The target is a HEAT repeat protein.

Target sequence: MIHVFNYLSSSLGKTDESANISLAKQIVSAEDNEAIKELIQLLQSKNKRIQHDCIKVLYEIGYLSPIMIAAYYLDFITLLTSKDNRLQWGAMTALDAILLLQHEAIFPLLPQLIAIAEQGSVITRDKCIAILIKYLSLEHEDVFPLLHEQLLKCPPNQLPMYAEQALKVVPRQYKTDLSKMLTNRLDGVEKESKKTRIRKVIKKLQE

Starting binder sequence: MSAEWKKLSYWEFRIEGNTLYVRFEDGEIVPVDFDPSARRTPEEAAQTRQQMREIWRRGWLAFRRRRR

Predicted starting complex, target first:
């Protein structure tokens, strides 16, 4: 049995994530579910560096094999309430990684995720948008109003990227609403290159 | 323990225990039970999902009327 604490990047004196990424790969390859339980318990650590390492290892496992961490979605929801930006966006990243497996369970919690993302870092908002995009890809079309609100309120710098993502999944019945909202926001975007990206999305919505 | 109401464009919400409370502009409050420990049938899970969709749609229609 491996004590994951001893293999975390901070425990090895490393300044980058290479040890945490390697640990995630090892846990997935070995199907080491006990290591995952230990990582989840260590999210309660008083030591921020250990918490940061553990959430990093966990969402890297989520990228590789989301089924191994999907059962812990409530632990990630709890972690979203942290005032630590790294833990908050790490938890949202983990939720995004498992979303396709837990979409039914997470669905009633979307208002909470959105409220956190609206007050969170850019990464936290990016991952929340990705979650809403995944719901639309699963044909949960009535999630579109939540995505529309986020695009309406998002900073101008992020709008081109979010619009491009939304274009891929927007339900037919909502294309006109999205096109009108993007058109109305165009004057608020300063950089011409960003305006051009948004105009391209608008043109494709009208096709 | 009381949780504060959080505001979105379409409605307000708060979570208390395993219940989501949604408050609309007319003051109506709708509870949604999402207890993660409950062993729900697929039909029960679909009912919760449908209830949430109705809440989103109601907020969306109100939003569109205000921006008409």
């Amino acid at each position: 049995m491996i004590h994951v604490f001893n293999y975390l990047s901070s425990s090895l004196g490393k300044t980058d994530e290479s040890a945490n990424i390697s640990l995630a790969k090892q846990i997935v390859s070995a199907e080491d579910n006990e290591a995952i339980k230990e990582l989840i318990q260590l999210l309660q650590s008083k030591n921020k560096r250990i918490q940061h390492d553990c959430i990093k290892v966990l969402y890297e496992i989520g990228y590789l094999s989301p089924i191994m961490i999907a059962a812990y979605y409530l632990d990630f929801i709890t972690l979203l309430t942290s005032k630590d930006n790294r833990l908050q966006w790490g938890a949202m990243t983990a939720l995004d990684a498992i979303l396709l497996l837990q979409h039914e369970a997470i669905f009633p919690l979307l208002p909470q995720l959105i409220a956190i993302a609206e007050q969170g870092s850019v990464i936290t908002r990016d991952k929340c948008i990705a979650i809403l995009i995944k719901y639309l890809s699963l044909e949960h079309e009535d999630v579109f109003p939540l995505l529309h609100e986020q695009l309406l309120k998002c900073p101008p710098n992020q709008l081109p990227m979010y619009a491009e993502q939304a274009l891929k999944v927007v339900p037919r019945q909502y294309k006109t609403d999205l096109s009108k909202m993007l058109t109305n926001r165009l004057d608020g975007v300063e950089k011409e290159s960003k305006k051009t990206r948004i105009r391209k999305v608008i043109k494709k919505l009208q096709e | 323990m009381s949780a504060e109401w959080k505001k979105l464009s379409y409605w307000e919400f708060r979570i208390e225990g395993n219940t989501l409370y949604v408050r609309f502009e007319d003051g109506e409050i709708v509870p949604v039970d999402f207890d993660p420990s409950a062993r729900r049938t697929p039909e029960e899970a679909a009912q919760t999902r449908q209830q949430m969709r109705e809440i989103w749609r109601r907020g969306w229609l109100a939003f569109r009327r205000r921006r008409r």

All structures and effects on binding here are computed, not measured, and reflect how a structure prediction model judges the interface.

What happens when the binder has isoleucine in place of Leu8, tryptophan in place of Phe13 and leucine in place of Ile15? Between them, the original strand residues touch the target's Glu149, Pro111, Gln112 and Ala115. The mutant ranks lower, so the starting design remains the baseline, the design to beat. The model cannot place the mutant reliably, leaving no contacts to single out one edit.

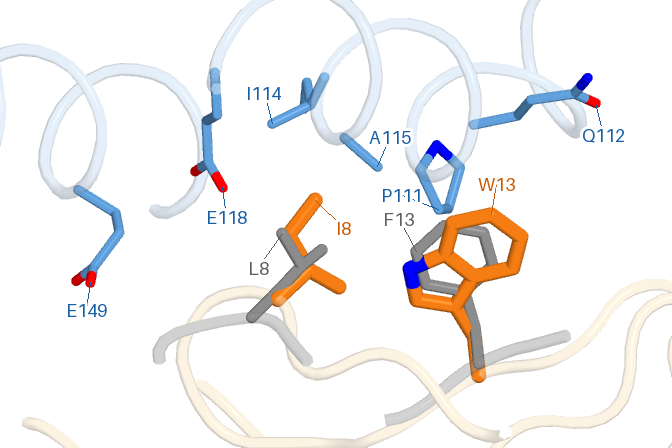
Tryptophan in place of Phe13 and isoleucine in place of Leu8, with old side chains gray, new ones orange and target residues, including Pro111 and Glu149, blue. Throughout, dashed lines are the polar contacts of just the one model drawn; the discussion ignores those that don't recur across predictions.

How about glutamine in place of Leu20, a strand residue resting on target Pro111? The modelled interface improves, and this becomes the baseline. Gln20 only grazes target Pro108 and Pro111, but binder Tyr10 gains hydrogen bonds to target His148 and Glu149, so the benefit may be indirect.

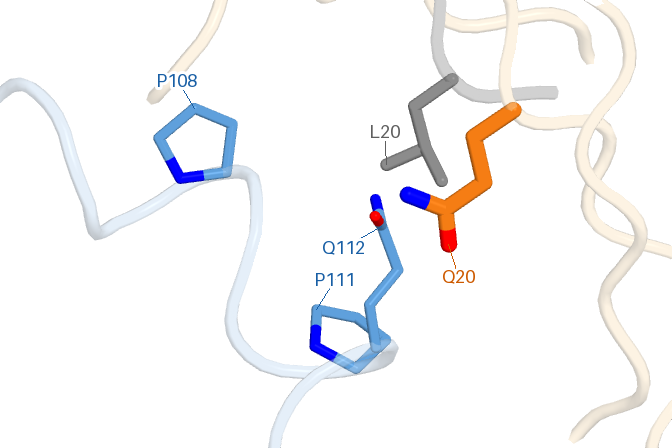
Glutamine in place of Leu20, near target Pro108, Pro111 and Gln112.

On the binder's helix, Phe63 lies against target His148 and Leu152. What does arginine in its place do? The mutant is a far poorer predicted binder and is dropped. No dependable binding arrangement emerges, perhaps because a flexible, charged side chain covers this patch less well than a flat ring.

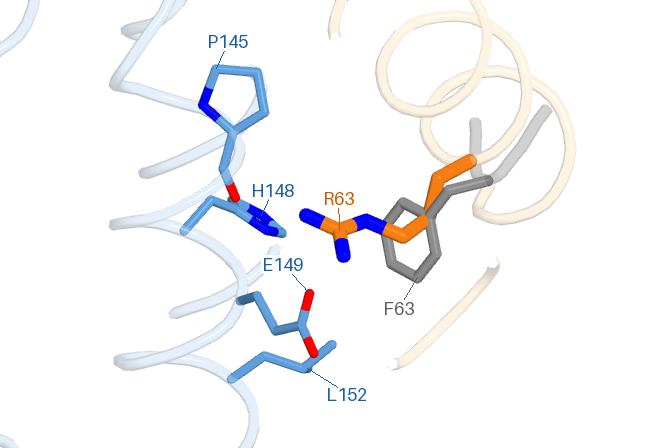
Arginine in place of Phe63, overlaid on the earlier pose beside target His148 and Leu152.

What follows from leucine in place of Ser9, a loop residue that touches target Glu149 and hydrogen bonds to it through the backbone? This mutant ranks higher and is kept. Leu9 preserves that bond and reaches target Pro145. The added nonpolar contact plausibly outweighs those that its neighbour Tyr10 gives up.

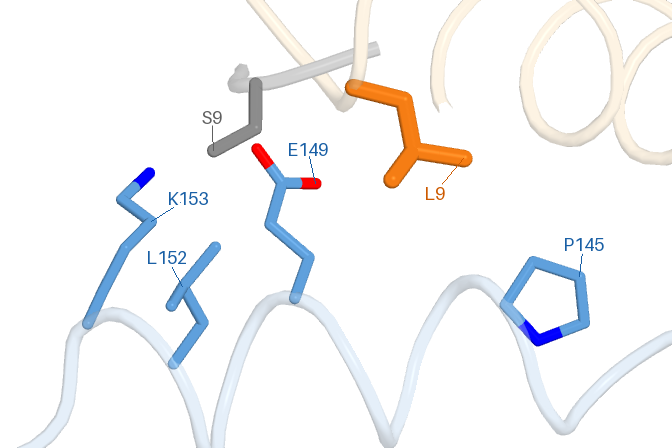
Leucine in place of Ser9, near target Pro145 and Glu149.

In the binder's strands, Lys6 brushes target Ala115 and Phe13 sits on target Pro111. How does it fare with phenylalanine in place of Lys6 and tyrosine in place of Phe13? By the model it is more likely to bind, and both edits carry forward. Phe6 covers Pro111 and Ala115, Tyr13 stays on Pro111, and binder Gln20 now hydrogen bonds to the backbone of target Pro108. Burying more nonpolar surface may help, though neither edit is tested alone.

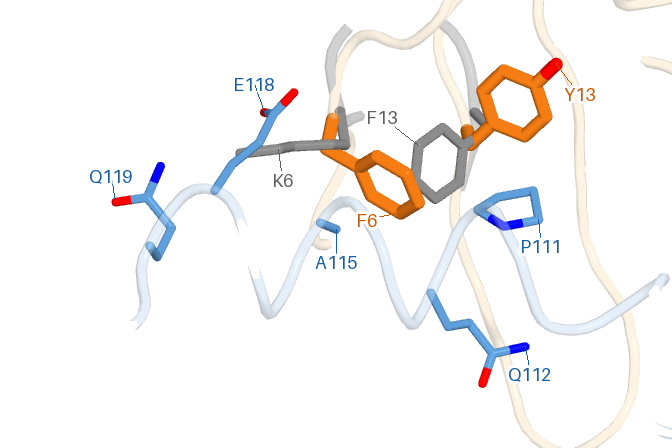
Phenylalanine in place of Lys6 and tyrosine in place of Phe13, near target Pro111 and Ala115.

What of alanine in place of Leu8, isoleucine in place of Arg53 and phenylalanine in place of Arg57? Leu8 now contacts target Pro111, Ile114 and Leu146. On the helix, Arg53 meets target Phe107, Asp142 and His140, while Arg57 skims target Tyr174. The mutant ranks far lower and is set aside. It has no trustworthy placement, but shrinking a nonpolar contact and removing positive charge near Asp142 could both contribute.

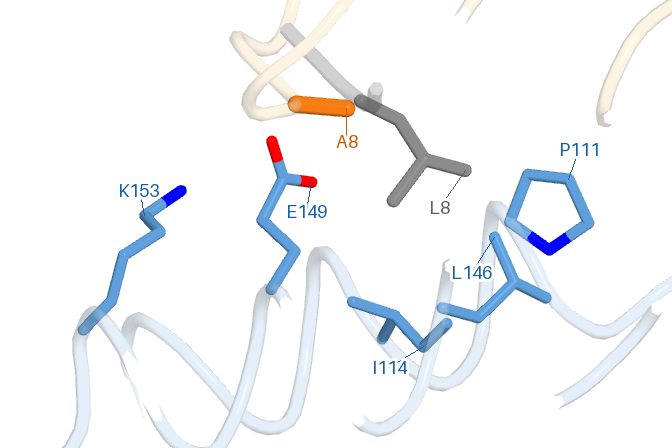
Alanine in place of Leu8, overlaid on the earlier pose beside target Pro111, Ile114 and Leu146.

Binder Phe34 reaches from a loop to target Pro108 and Leu109. What is the effect of tyrosine in its place? The ranking hardly moves, and the baseline keeps phenylalanine. Tyrosine touches the same two residues, suggesting that the ring does the work here and the hydroxyl adds little.

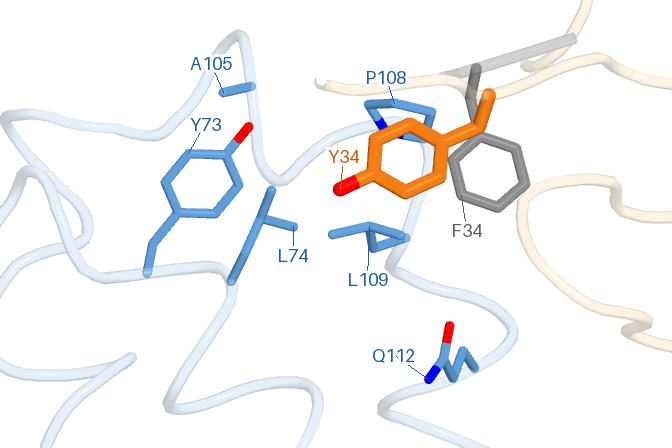
Tyrosine in place of Phe34, near target Pro108 and Leu109.

Where does a mutant land with valine in place of Phe6, arginine in place of Tyr10, asparagine in place of Arg53 and tyrosine in place of Arg57? Phe6 covers target Pro111 and Ala115, and Arg53 meets target Phe107, His140 and Asp142. Tyr10 and Arg57 only graze target Glu149 and Tyr174, respectively. It is a much poorer predicted binder, so the baseline stands. With its placement uncertain, the loss of Phe6 and Arg53 is only a possible cause.

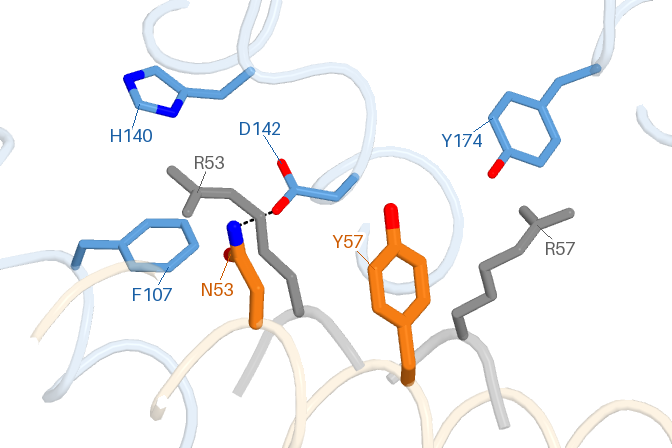
Asparagine in place of Arg53 and tyrosine in place of Arg57, near target Asp142 and Tyr174.

What if the binder takes tryptophan in place of Phe6, asparagine in place of Leu9, isoleucine in place of Gln20 and asparagine in place of Trp56? Phe6, Gln20 and the helix's Trp56 surround target Pro111. Trp56 also reaches target Phe107 and Leu110, and shares target Leu146 with Leu9. The modelled interface deteriorates sharply, and the edits are discarded. No convincing complex forms, possibly because small, polar asparagines suit this oily surface poorly.

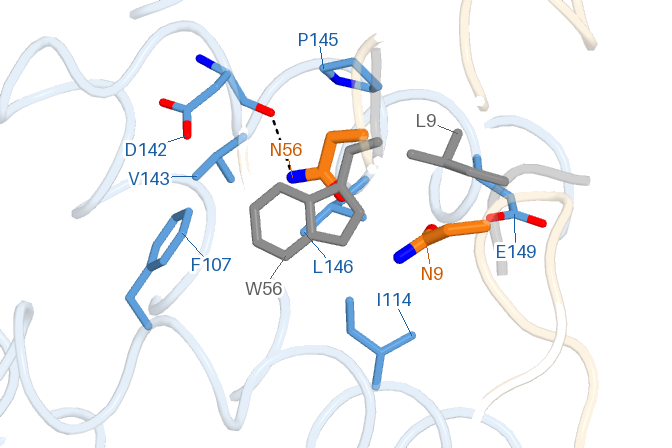
Asparagine in place of both Trp56 and Leu9, near target Phe107, Leu146 and Glu149.

How does the binder respond to asparagine in place of Trp11, alanine in place of Pro31, tyrosine in place of Phe34 and arginine in place of Ser37? Of these strand and loop residues, only Phe34 steadily touches the target, at Pro108 and Leu109. The mutant is a better predicted binder and becomes the baseline. Tyr34 hydrogen bonds to the backbone of target Ala105, and Arg37 brushes target Leu74 and Thr78. Binder Lys7 gains a hydrogen bond to target Lys153, as Tyr10 does to target His148 and Glu149. Since Tyr34 alone made little difference, the gain probably involves the other edits.

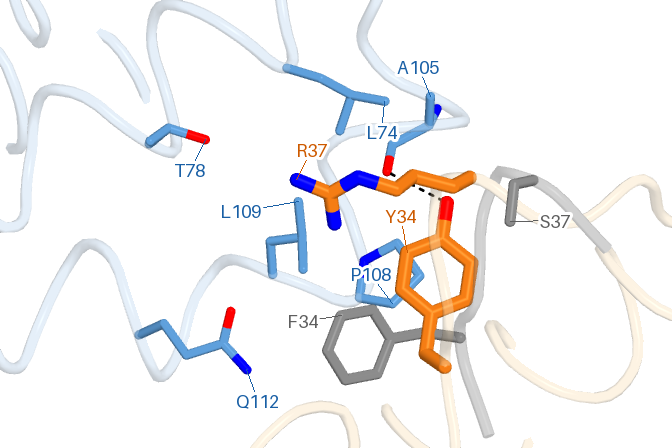
Tyrosine in place of Phe34 and arginine in place of Ser37, near target Leu74, Ala105 and Pro108.

What comes of tyrosine in place of Leu8, alanine in place of Leu9 and glutamate in place of Arg64? The leucines together cover target Pro111, Ile114 and Leu146, and Arg64, on the helix, forms a salt bridge with target Asp177. This mutant ranks far lower and is not kept. Tyr8 still fits against the nonpolar patch and Ala9 retains the backbone bond to target Glu149, but Glu64 puts a negative charge beside Asp177. Repulsion is a likely contributor, though binder Arg53 also loses its salt bridge to target Asp142.

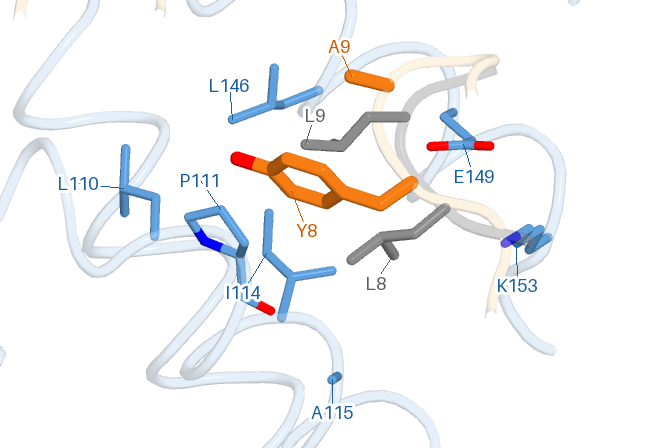
Tyrosine in place of Leu8 and alanine in place of Leu9, near target Pro111, Ile114 and Leu146.

From the binder's helix, Trp60 spans target Pro145, His148, Tyr174 and Asp177. What does threonine in its place bring? The model finds binding less likely, so tryptophan stays. Thr60 reaches only Pro145, and is probably too short to stand in for the broad double ring.

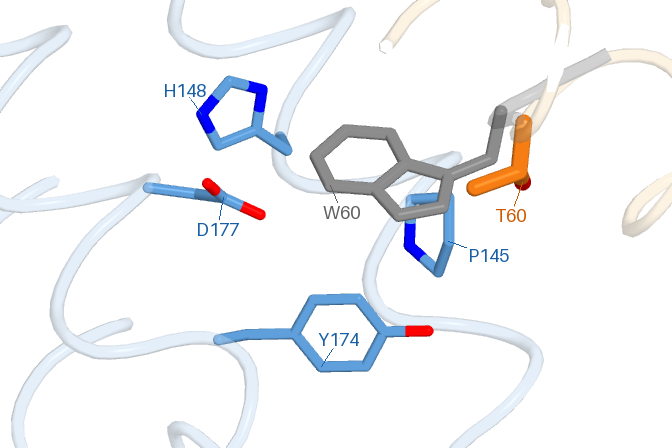
Threonine in place of Trp60, near target Pro145, His148, Tyr174 and Asp177.

Along the same helix, what about methionine in place of Ala45, phenylalanine in place of Trp56 and tyrosine in place of Phe63? Ala45 has no lasting contact, Trp56 lies on target Phe107, Leu110, Pro111 and Leu146, and Phe63 on target His148 and Leu152. The modelled interface improves, and all three join the baseline. Met45 skims target Glu104, Ala105 and Pro108, while the new rings keep their predecessors' partners except Leu110. Binder Met52 gains contact with Phe107. The helix may settle more favorably, but no single edit can be credited.

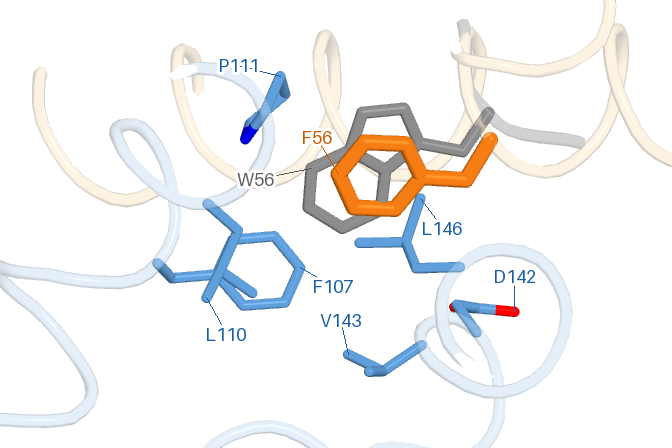
Phenylalanine in place of Trp56, near target Phe107, Pro111 and Leu146.

What changes with valine in place of Tyr34, which rests on target Pro108 and Leu109 and hydrogen bonds to target Ala105? The mutant ranks lower, and tyrosine is retained. Val34 holds on to Leu109 alone. Given that phenylalanine earlier matched tyrosine, the missing ring is a likely cause.

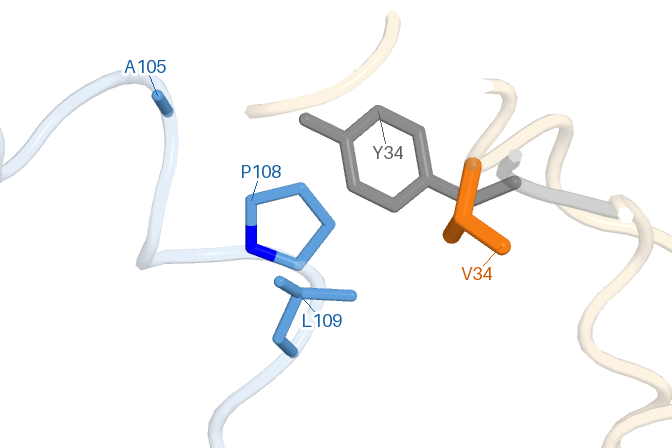
Valine in place of Tyr34, near target Ala105, Pro108 and Leu109.

Binder Phe6 touches target Ala115, Gln20 meets target Pro108 and Gln112, and the loop residue Pro36 lies on target Leu74 and Leu109. How do asparagine in place of Phe6, valine in place of Gln20 and alanine in place of Pro36 compare? They give a far poorer predicted binder and are dropped. Asn6 makes no consistent contact, while Val20 and Ala36 only graze the target. Valine's side chain cannot hydrogen bond to Pro108 either, and these losses may add up.

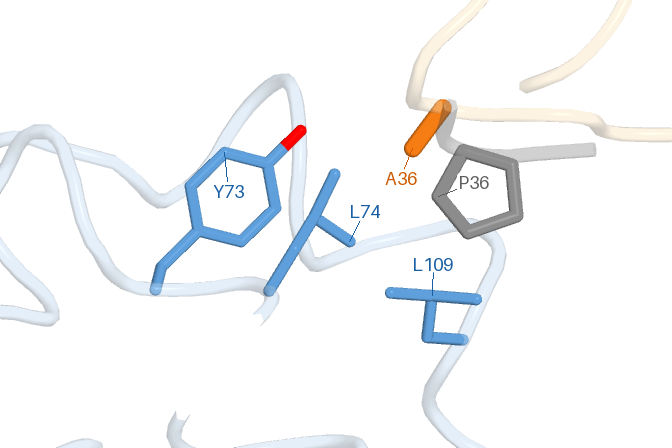
Alanine in place of Pro36, near target Tyr73, Leu74 and Leu109.

What results from lysine in place of Phe6, phenylalanine in place of Tyr34 and leucine in place of Tyr63? On the target, the first ring meets Ala115, the second Ala105, Pro108 and Leu109, and the third His148 and Leu152. By the model, binding is much less likely, and the baseline is unchanged. There is no reliable complex to explain why. Lys6 and Phe34 both served in earlier baselines, which casts suspicion on Leu63 without isolating it.

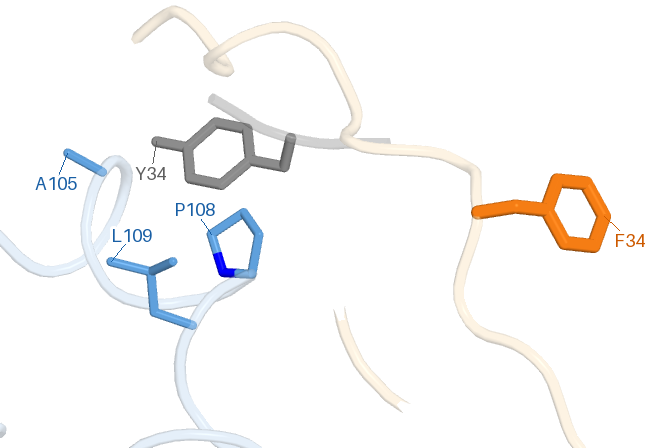
Phenylalanine in place of Tyr34, overlaid on the earlier pose beside target Ala105, Pro108 and Leu109.

How does a mutant rank with aspartate in place of Tyr10, proline in place of Tyr13, valine in place of Pro36 and tryptophan in place of Phe56? Tyr10 hydrogen bonds to target Pro145, His148 and Glu149, Tyr13 and Phe56 share target Pro111, and Pro36 touches target Leu74 and Leu109. It ranks far lower and is set aside. Its placement is unresolved, but aspartate could repel Glu149, and proline could disrupt the binder's strand.

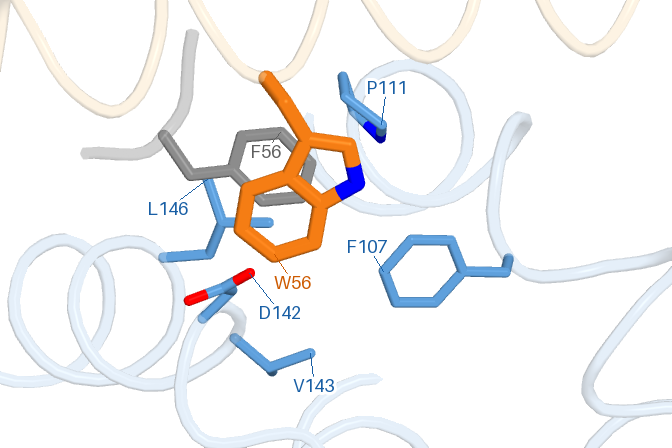
Tryptophan in place of Phe56, near target Phe107, Pro111 and Leu146.

The best design overall is the baseline that gained Met45, Phe56 and Tyr63. It is a far better predicted binder than the starting design, and its interface is modelled with confidence.

Final binder sequence: MSAEWFKLLYNEYRIEGNTQYVRFEDGEIVAVDYDPRARRTPEEMAQTRQQMREIFRRGWLAYRRRRR

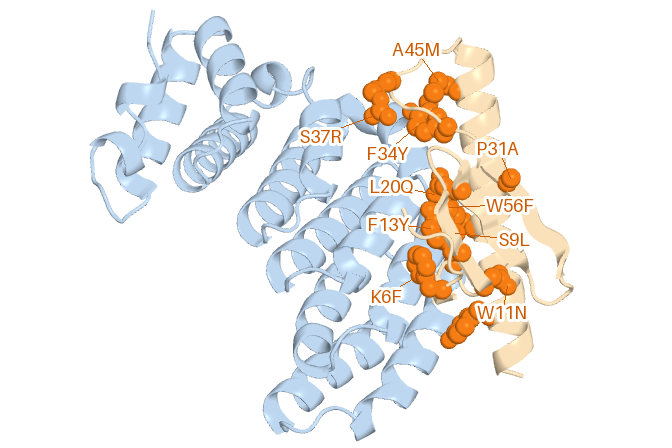
The whole final complex, with the target pale blue, the binder pale orange and side chains that differ from the start as orange spheres.

The predictions favor a binder that covers the target's nonpolar surface around Phe107, Pro108, Pro111, Ala115 and Leu146 with sizeable hydrophobic or aromatic side chains, here Phe6, Leu8, Leu9, Tyr13, Met52 and Phe56. They also favor a ring at binder position 34 for target Pro108 and Leu109, tryptophan at 60 to reach from target Pro145 to Tyr174, and a ring at 63 for target His148 and Leu152.

Among polar contacts, the favored design pairs binder Arg49, Arg53 and Arg64 with target Glu104, Asp142 and Asp177, respectively. Binder Gln20 and Tyr34 hydrogen bond to the target's backbone, while Tyr10 and the backbone of Lys7 and Leu9 hold the target stretch from Pro145 to Lys153.

The predictions argue against small side chains at binder positions 34 and 60, and against arginine at 63. Less certainly, because those edits come in groups, they discourage acidic residues beside target Glu149 or Asp177, small or polar replacements at binder positions 6, 8 and 56, and proline at 13.